# Side-chain swaps in a minibinder against a Micromonospora toxin

The target is the toxin component of a toxin-antitoxin system from Micromonospora.

Target sequence: MLNRAVMLSPRGIVAVIAAHELSHVELHERLGSHTGQIPQWFDEGLAVLVSNAPRYLRPDGTVDRCRVSSDDALPVTRAEWLRAASADEQVYAKAACQVSRYVDAHGGGRAVLDLIDRLHRGDTFADVVGGV

Starting binder: SKKERRAKRKLRKIFEALIFAAPNEGYDVQDVVLQLYATLIELAEAKGDKKTAEFYRRAVKEEFGPDWEEKVRQQ

Predicted structure:
């Protein structure tokens, strides 16, 4: 991972990877038994935002961090994600775009914490995010 | 252990800081990244994971210089 020079700068690469993995761990710990109610694309897209990965996002200082959008459905399961990621180098950017737009539409980073709270209260992912 | 639990609580706050470090939240991202390294080292040491601790110590020295611990104390 540290040797993927084309996609990541040598400076900061470890921090990007570490923040990406922290996002998965923290999201899953906070969701607990509700982890399966989050589609994989949201999990991965959030990790891109948390890590501020420059390859997949519009530059810092933009309100909309969406670099690459897609009208196609994004991968829901881990297996679908792994296949999509091996076939489409832009799937991380597409997922980050969808998450960025959810966050921007719902008041910023609090939108993520609010989503977690609503899932614990019995709402579905579609109830929270599909109401765009 | 108490040290492990403390480090994990810090990671929870770092995650929130990274979420709120979006352009208009006023966080200094380098300060948050430095705290992330320091906390990952703290966690690895609390767990007895010397390899992971050394890995992050090398990374933080490369990114923030040999005086990174002093920079942490100044926060």
């Amino acid at each position: 991972m540290l040797n993927r020079a084309v996609m990541l700068s040598p400076r900061g690469i470890v921090a990007v990877i570490a923040a990406h993995e922290l996002s998965h761990v923290e999201l899953h710990e906070r969701l607990g038994s509700h982890t399966g109610q989050i589609p994989q694309w949201f999990d991965e897209g959030l990790a891109v935002l948390v890590s501020n990965a420059p390859r997949y996002l519009r530059p810092d200082g933009t309100v909309d961090r969406c670099r690459v959008s897609s009208d196609d459905a994004l991968p829901v399961t881990r297996a679908e994600w792994l296949r999509a990621a091996s076939a489409d180098e832009q799937v991380y950017a597409k997922a980050a775009c969808q998450v960025s737009r959810y966050v921007d539409a719902h008041g910023g980073g609090r939108a993520v914490l609010d989503l977690i709270d609503r899932l614990h209260r019995g709402d579905t992912f579609a109830d929270v995010v599909g109401g765009v | 252990s108490k040290k492990e639990r403390r480090a994990k609580r810090k990671l929870r706050k770092i995650f929130e800081a990274l979420i709120f470090a979006a352009p208009n939240e006023g966080y200094d991202v380098q300060d948050v990244v430095l705290q992330l390294y320091a906390t990952l080292i703290e966690l690895a040491e609390a767990k007895g994971d010397k390899k992971t601790a050394e890995f992050y110590r090398r990374a933080v020295k490369e990114e923030f210089g040999p005086d990174w611990e002093e920079k942490v104390r100044q926060q």

All structures and binding effects here came from computational prediction, not laboratory measurement.

## Trial 1: Phe20Leu

Phe20, in the binder's first helix, rested against target Gly109, Arg110 and Leu113. The prediction flagged Phe20Leu for a large affinity loss relative to the starting design. Leucine kept Arg110 and Leu113 but lost Gly109, and the binder shifted. Glycine leaves backbone exposed, which a flat ring probably covered better than a branched chain.

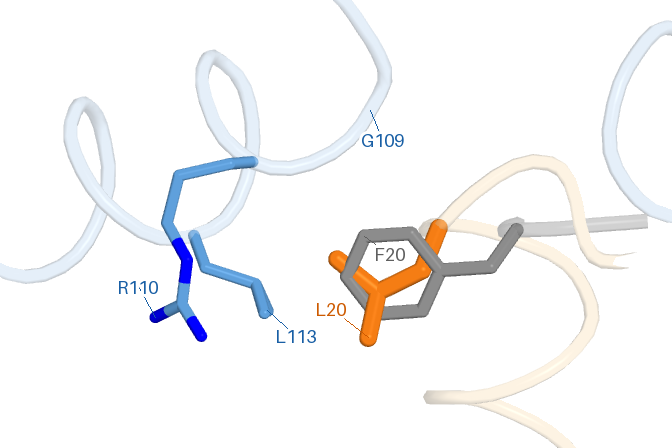
Phe20Leu beside target Gly109, Arg110 and Leu113, with the old side chain gray, the new one orange and target residues blue. Only one of the repeated predictions is pictured each time, with dashes for its possible hydrogen bonds; the text goes by what most predictions agree on, which may be fewer bonds.

## Trial 2: Phe15Tyr

Binder Phe15, also in helix 1, touched target Leu22, Ser23, Glu26, Arg30 and Val50. Predicted affinity after Phe15Tyr was sharply reduced. Tyrosine had the same neighbors, but the binder sat differently. The added hydroxyl may have been hard to accommodate in a snug site, with no hydrogen bond to repay its burial.

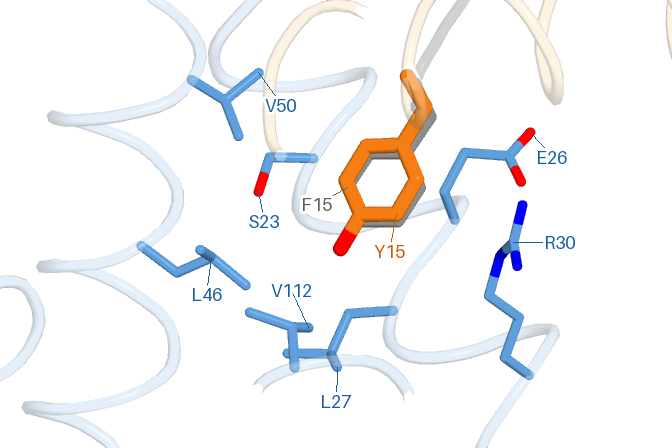
Phe15Tyr among target Ser23, Glu26, Arg30, Leu46 and Val50.

## Trial 3: Tyr37Phe

Tyr37, in binder helix 2, lay against target Val14 and Ala15 and hydrogen-bonded to the Ala15 backbone. When Tyr37Phe was introduced, modelled binding declined. The ring kept both neighbors, but the hydrogen bond vanished, along with contacts from binder Arg12, Phe15 and Tyr56. The hydroxyl likely helped hold the helices in place.

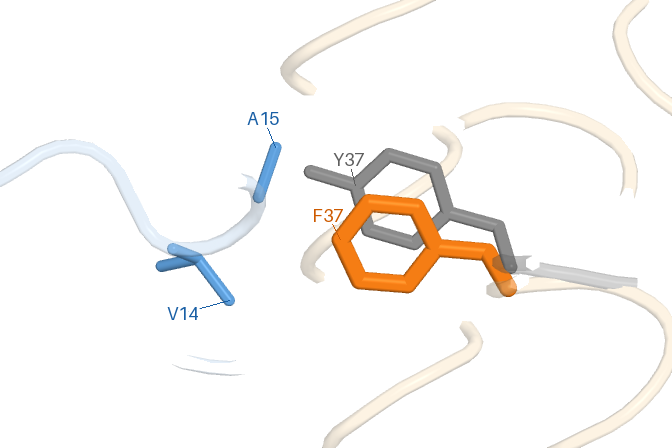
Tyr37Phe beside target Val14 and Ala15.

## Trial 4: Glu63Ala

Glu63, in binder helix 3, leaned on target Arg11. There was reason to expect much weaker binding with Glu63Ala. Ala63 made a backbone hydrogen bond to Arg11, and the binder moved. Losing a negative charge near arginine might have mattered, although Glu63 had shown no salt bridge.

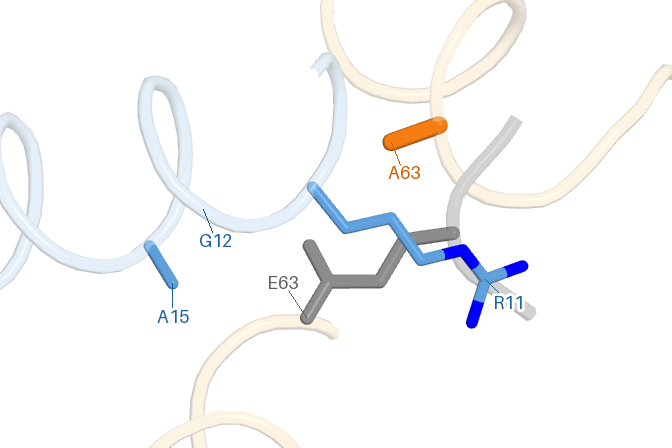
Glu63Ala near target Arg11, Gly12 and Ala15.

## Trial 5: Tyr56Asn

Tyr56, in helix 3, joined binder Tyr37, Phe55 and Ala59 around target Val14. Tyr56Asn drew a flag for a large predicted affinity loss. Asparagine made no lasting target contact, the binder repositioned, and its Arg12 left target Glu26. A short polar group was presumably a poor cover for hydrophobic valine.

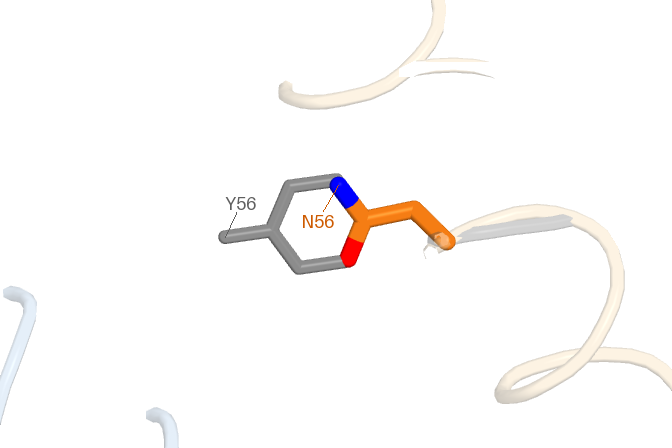
Tyr56Asn, with the old binder laid onto the new pose and no target residue close enough to draw.

## Trial 6: Glu16Lys

Binder Glu16, in helix 1, formed a salt bridge with target Arg30. Computed affinity after Glu16Lys dropped steeply. The variant could not be placed reliably, so its contacts were unknown. Repulsion was the likely cause, since lysine brought positive charge to a spot already holding target Arg30 and binder Arg12.

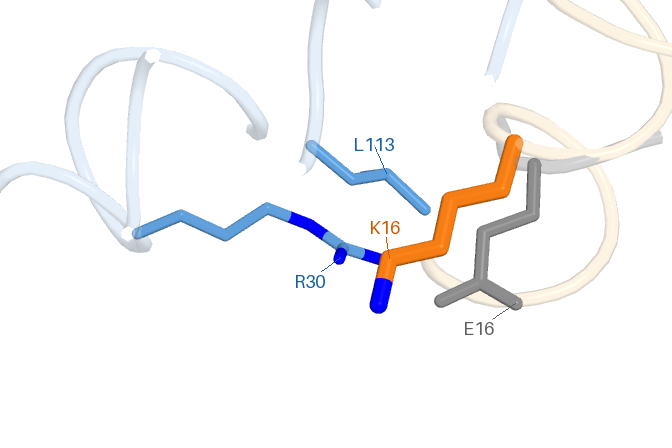
Glu16Lys near target Arg30 and Leu113, with the variant laid onto the earlier design's pose.

## Trial 7: Tyr37Trp

This swap returned to binder Tyr37, with its Val14 contact and hydrogen bond to the target's Ala15 backbone. With Tyr37Trp introduced, predicted binding declined severely. Tryptophan touched target Met7, Val14 and Ala18 without that bond. The binder shifted, gaining contacts along helix 2 while Phe55 and Tyr56 lost Val14. As with phenylalanine, the missing hydroxyl probably hurt, and extra bulk may have compounded it.

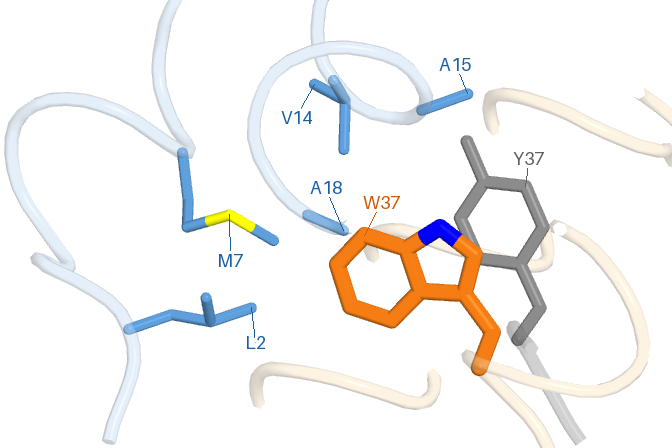
Tyr37Trp among target Met7, Val14, Ala15 and Ala18.

## Trial 8: Leu11Val, Val33Leu, Leu40Tyr and Glu63Gln

Binder Leu11, in helix 1, contacted target Leu22, and Glu63 met Arg11. In helix 2, Val33 and Leu40 only grazed target Ala15 and Ala18, respectively. Together, the swaps were expected to make binding far weaker. No dependable arrangement emerged. Shortening Leu11, crowding helix 2 or neutralizing Glu63 could each have contributed.

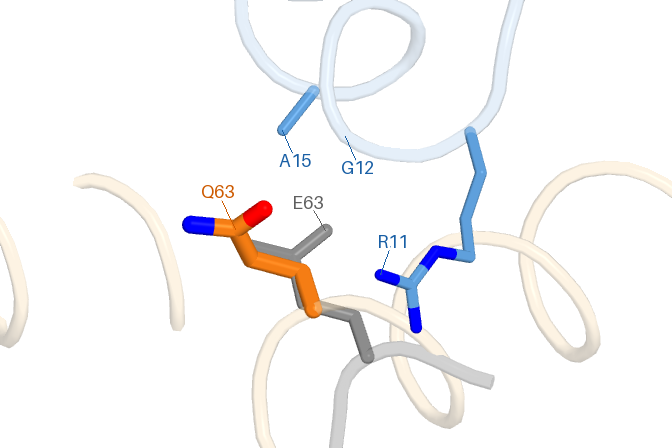
Glu63Gln near target Arg11, Gly12 and Ala15.

## Trial 9: Pro23Tyr

Binder Pro23, at the end of helix 1, only brushed target Gly61. The model flagged Pro23Tyr for a possible affinity gain. Tyrosine hydrogen-bonded to target Ser100 and lay against Val103. Binder Phe15 also picked up Leu46, Glu16 reached Leu113, and Glu25 bonded to the Gly109 backbone. A longer side chain with a polar tip apparently reached surface that proline could not. This variant became the best design so far.

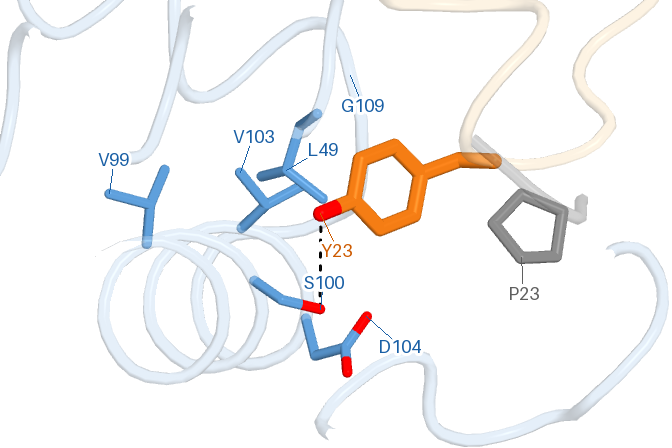
Pro23Tyr near target Ser100, Val103 and Asp104, with the old binder laid onto the new pose.

## Trial 10: Lys13Arg, Tyr23Lys, Asp28Asn and Val29Phe

Binder Lys13 in helix 1 and Asp28 in the following loop had no consistent target partners. Tyr23 engaged target Ser100 and Val103, while Val29, in helix 2, skimmed Asn52. Predicted affinity after these swaps improved, and all four were carried forward in the best design so far.

Lys23 retained Val103, hydrogen-bonded to Ser100's side chain and backbone, and added a salt bridge to Asp104. Phe29 settled against target Ser51 and Asn52, while Arg13 and Asn28 stayed unengaged. Target Val50 traded binder Phe15 and Leu18 for Ile19. The salt bridge and added ring were plausible contributors, but neither was tested alone.

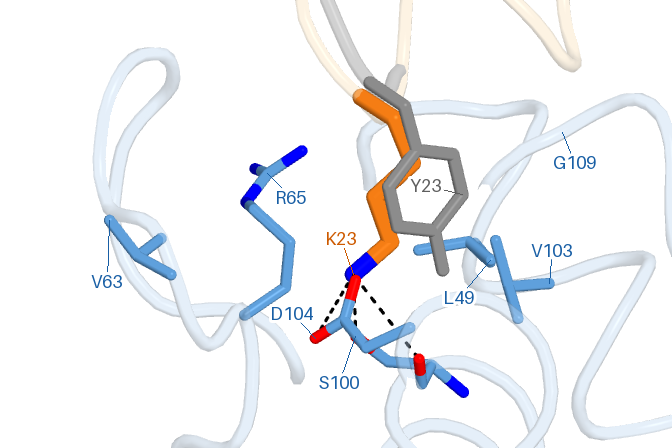
Tyr23Lys beside target Ser100, Val103 and Asp104.

## Trial 11: Phe15Lys, Ile19Val, Phe29Leu and Glu62Asn

Binder Phe15 now touched target Ser23, Glu26, Arg30 and Leu46, and Ile19, in the same helix, met Val50, Gly109 and Val112. Phe29 covered Ser51 and Asn52, while Glu62 in helix 3 had no steady partner. When these swaps entered the best design so far, computed binding fell sharply. The complex was too uncertain to read. Lysine in Phe15's partly hydrophobic site was one suspect, and the smaller residues at 19 and 29 were others.

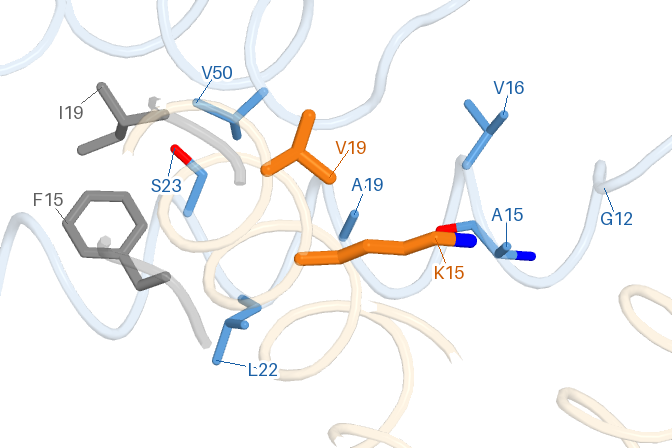
Phe15Lys and Ile19Val near target Leu22, Ser23 and Val50, with the variant laid onto the earlier design's pose.

## Trial 12: Leu36Phe

Leu36, in binder helix 2, sat against target Ala18 and Ala19. Leu36Phe was expected to make binding neither stronger nor weaker. The ring added target Leu22, and binder Phe15 and Leu18 regained Val50, but Ile19 lost it and Lys23 fitted less closely against Ser100. The gains and losses seemed to cancel, and Leu36 stayed.

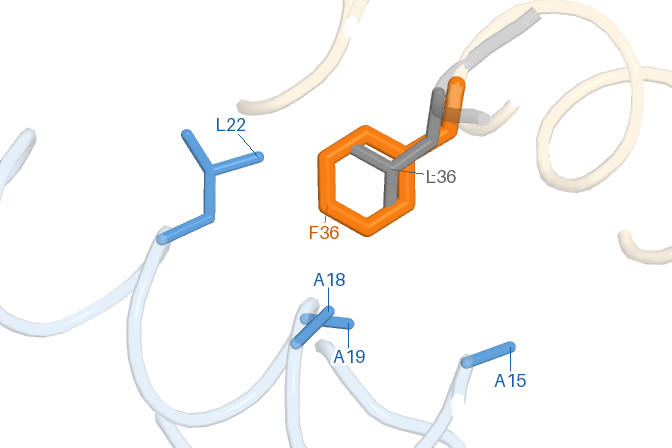
Leu36Phe beside target Ala18, Ala19 and Leu22.

## Trial 13: Ala22Tyr

Binder Ala22, late in helix 1, touched target Leu49 and made a backbone hydrogen bond to Arg65. The prediction flagged Ala22Tyr as making little difference to affinity. Tyrosine contacted target Leu49, Leu57 and Arg65 and hydrogen-bonded to Ser100. However, the Arg65 bond disappeared and binder Lys23 lost a bond to Ser100, suggesting that the neighbors competed for that serine. Ala22 was retained.

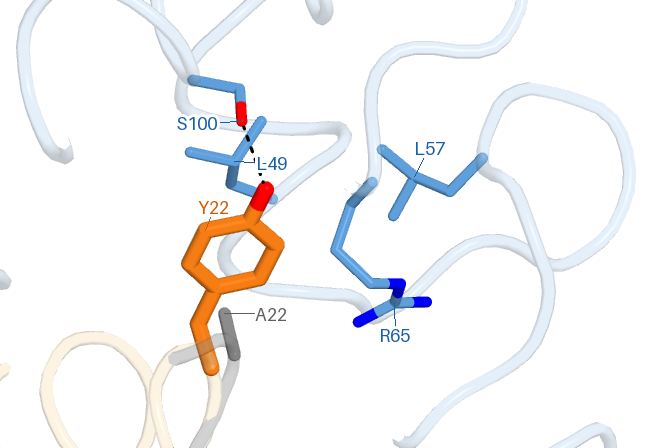
Ala22Tyr among target Leu49, Leu57, Arg65 and Ser100.

## Trial 14: Lys23Leu, Asn24Gly, Tyr37Phe and Glu63Tyr

Binder Lys23 engaged target Ser100, Val103 and Asp104, and Tyr37 bonded to the Ala15 backbone. Loop residue Asn24 grazed Gly61, and Glu63 by now only skirted the stretch around Arg11. Modelled affinity after these swaps was greatly reduced.

Leu23 touched target Leu49, Arg65 and Val103, Gly24 had no stable contact, Phe37 kept Val14 and Ala15, and Tyr63 met Arg11, Gly12 and Ala15. The polar bonds at 23 and 37 were gone, and new packing apparently could not compensate. Only Tyr37Phe had been tried alone, so the blame could not be divided.

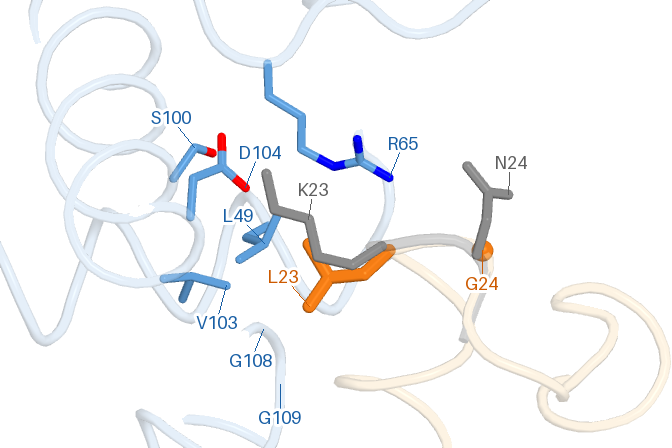
Lys23Leu and Asn24Gly near target Arg65, Ser100, Val103 and Asp104.

## Trial 15: Glu16Gln

Binder Glu16 paired with target Arg30 and also touched Leu113. When Glu16Gln was introduced, predicted binding held about steady. Glutamine kept Leu113 and replaced the salt bridge with a hydrogen bond to Arg30. Taken with the lysine result, this suggested that a neutral hydrogen-bond acceptor sufficed where a positive charge did not. Glu16 remained.

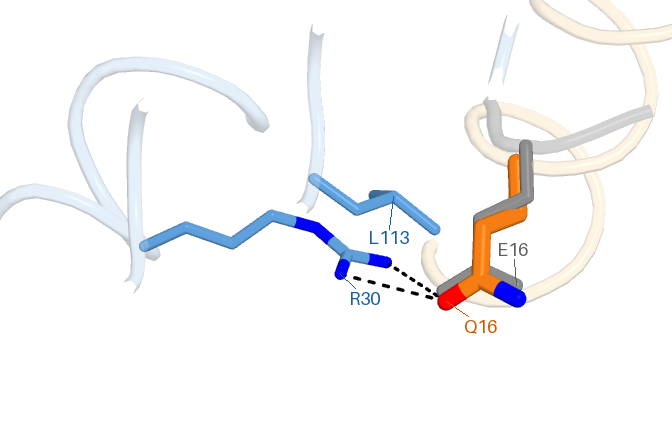
Glu16Gln beside target Arg30 and Leu113.

## Trial 16: Ile19Phe, Lys23His, Glu62Leu and Glu63Ser

Binder Ile19 nestled among target Val50, Gly109 and Val112, and Lys23 held Ser100, Val103 and Asp104. Glu62 was unengaged, and Glu63 lightly touched the Arg11 region. There was reason to expect far weaker binding from this combination. The model found no convincing placement. Phenylalanine may have overfilled the site at 19, or histidine may have missed Asp104, but the effects were inseparable.

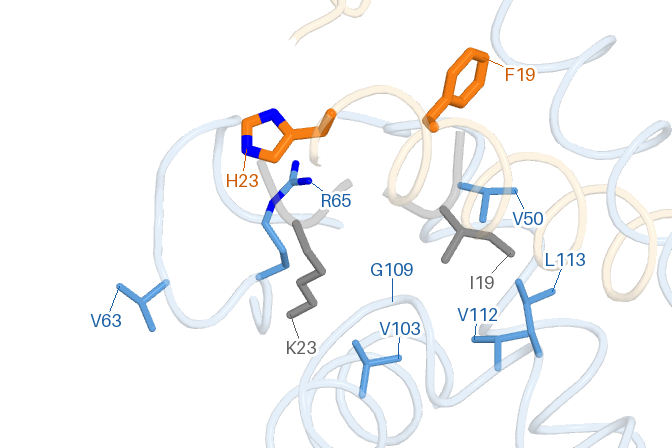
Ile19Phe and Lys23His near target Val50, Val103 and Val112, with the variant laid onto the earlier design's pose.

## Trial 17: Arg12Trp, Phe20His, Phe29Gln and Tyr37Leu

Binder Arg12, in helix 1, formed a salt bridge with target Glu26 and a backbone hydrogen bond to Arg30. Phe20 covered Gly109, Phe29 met Ser51 and Asn52, and Tyr37 held Val14 and Ala15. The set was flagged for a major predicted affinity loss. No trustworthy complex resulted. Removing Arg12's charge and Tyr37's hydroxyl while making both phenylalanines polar probably disturbed several anchors at once.

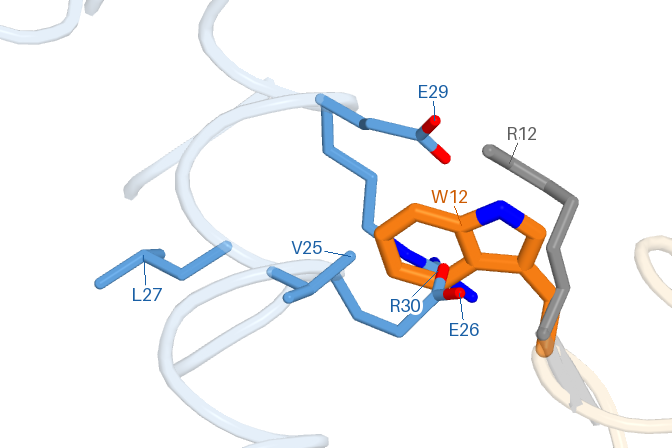
Arg12Trp near target Glu26 and Arg30, with the variant laid onto the earlier design's pose.

## Trial 18: Leu11Val, Phe15Ser, Leu18Pro and Glu25Gln

Along helix 1, binder Leu11 touched target Leu22, Phe15 lay between Ser23, Glu26, Arg30 and Leu46, and Leu18 met Ala19. Loop residue Glu25 contacted Gly108 and bonded to the Gly109 backbone. Predicted affinity after these swaps was much lower. The binder's position was unresolved. Smaller side chains likely left gaps, and proline may have distorted the helix, though no single cause was isolated.

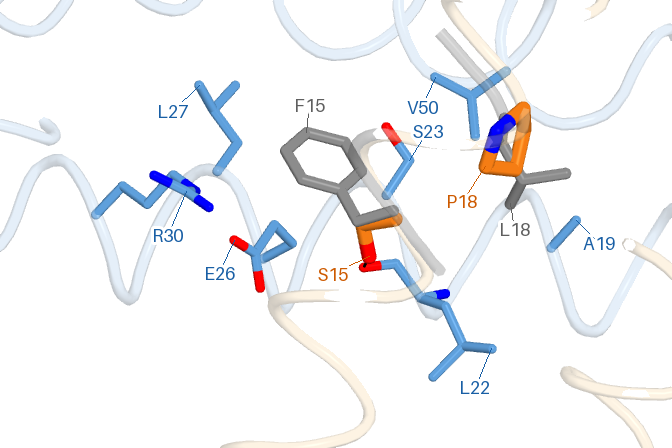
Phe15Ser and Leu18Pro near target Ala19, Leu22, Ser23 and Glu26.

## The best design and what the predictions favor

The best design came from trial 10 and differed from the start by Lys13Arg, Pro23Lys, Asp28Asn and Val29Phe. It was predicted to bind far better, with a confidently modelled interface.

Final binder: SKKERRAKRKLRRIFEALIFAAKNEGYNFQDVVLQLYATLIELAEAKGDKKTAEFYRRAVKEEFGPDWEEKVRQQ

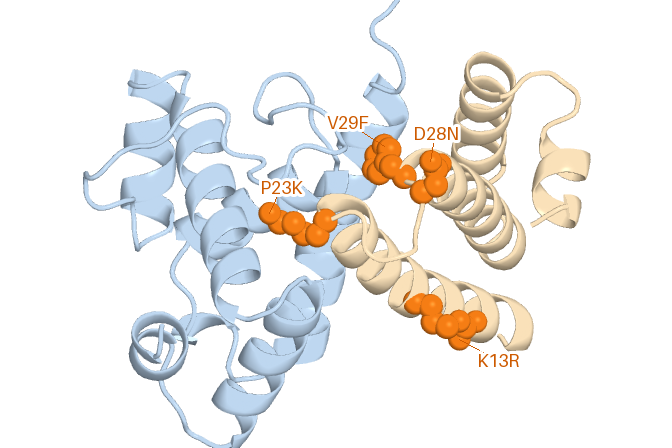
The final complex, with the target pale blue, the binder pale orange and side chains that differ from the start as orange spheres.

The predictions favor a hydrophobic face on binder helix 1, with phenylalanine at 15 near target Ser23 and Leu46 and at 20 over Gly109. Around target Val14, they favor tyrosine at 56 and at 37, where the hydroxyl can reach the Ala15 backbone. Position 16 suits glutamate or glutamine opposite Arg30, and position 23 suits a long, polar-tipped side chain reaching Ser100, with lysine also meeting Asp104. Leu11, Arg12, Ile19 and Phe29 also carry the interface, though they were changed only in groups.

The swaps to avoid are those that put positive charge at 16, add a hydroxyl at 15, remove or enlarge the tyrosine at 37, or shrink 20, 56 or 63. Larger rings at 22 and 36 are tolerated but bring no clear predicted gain.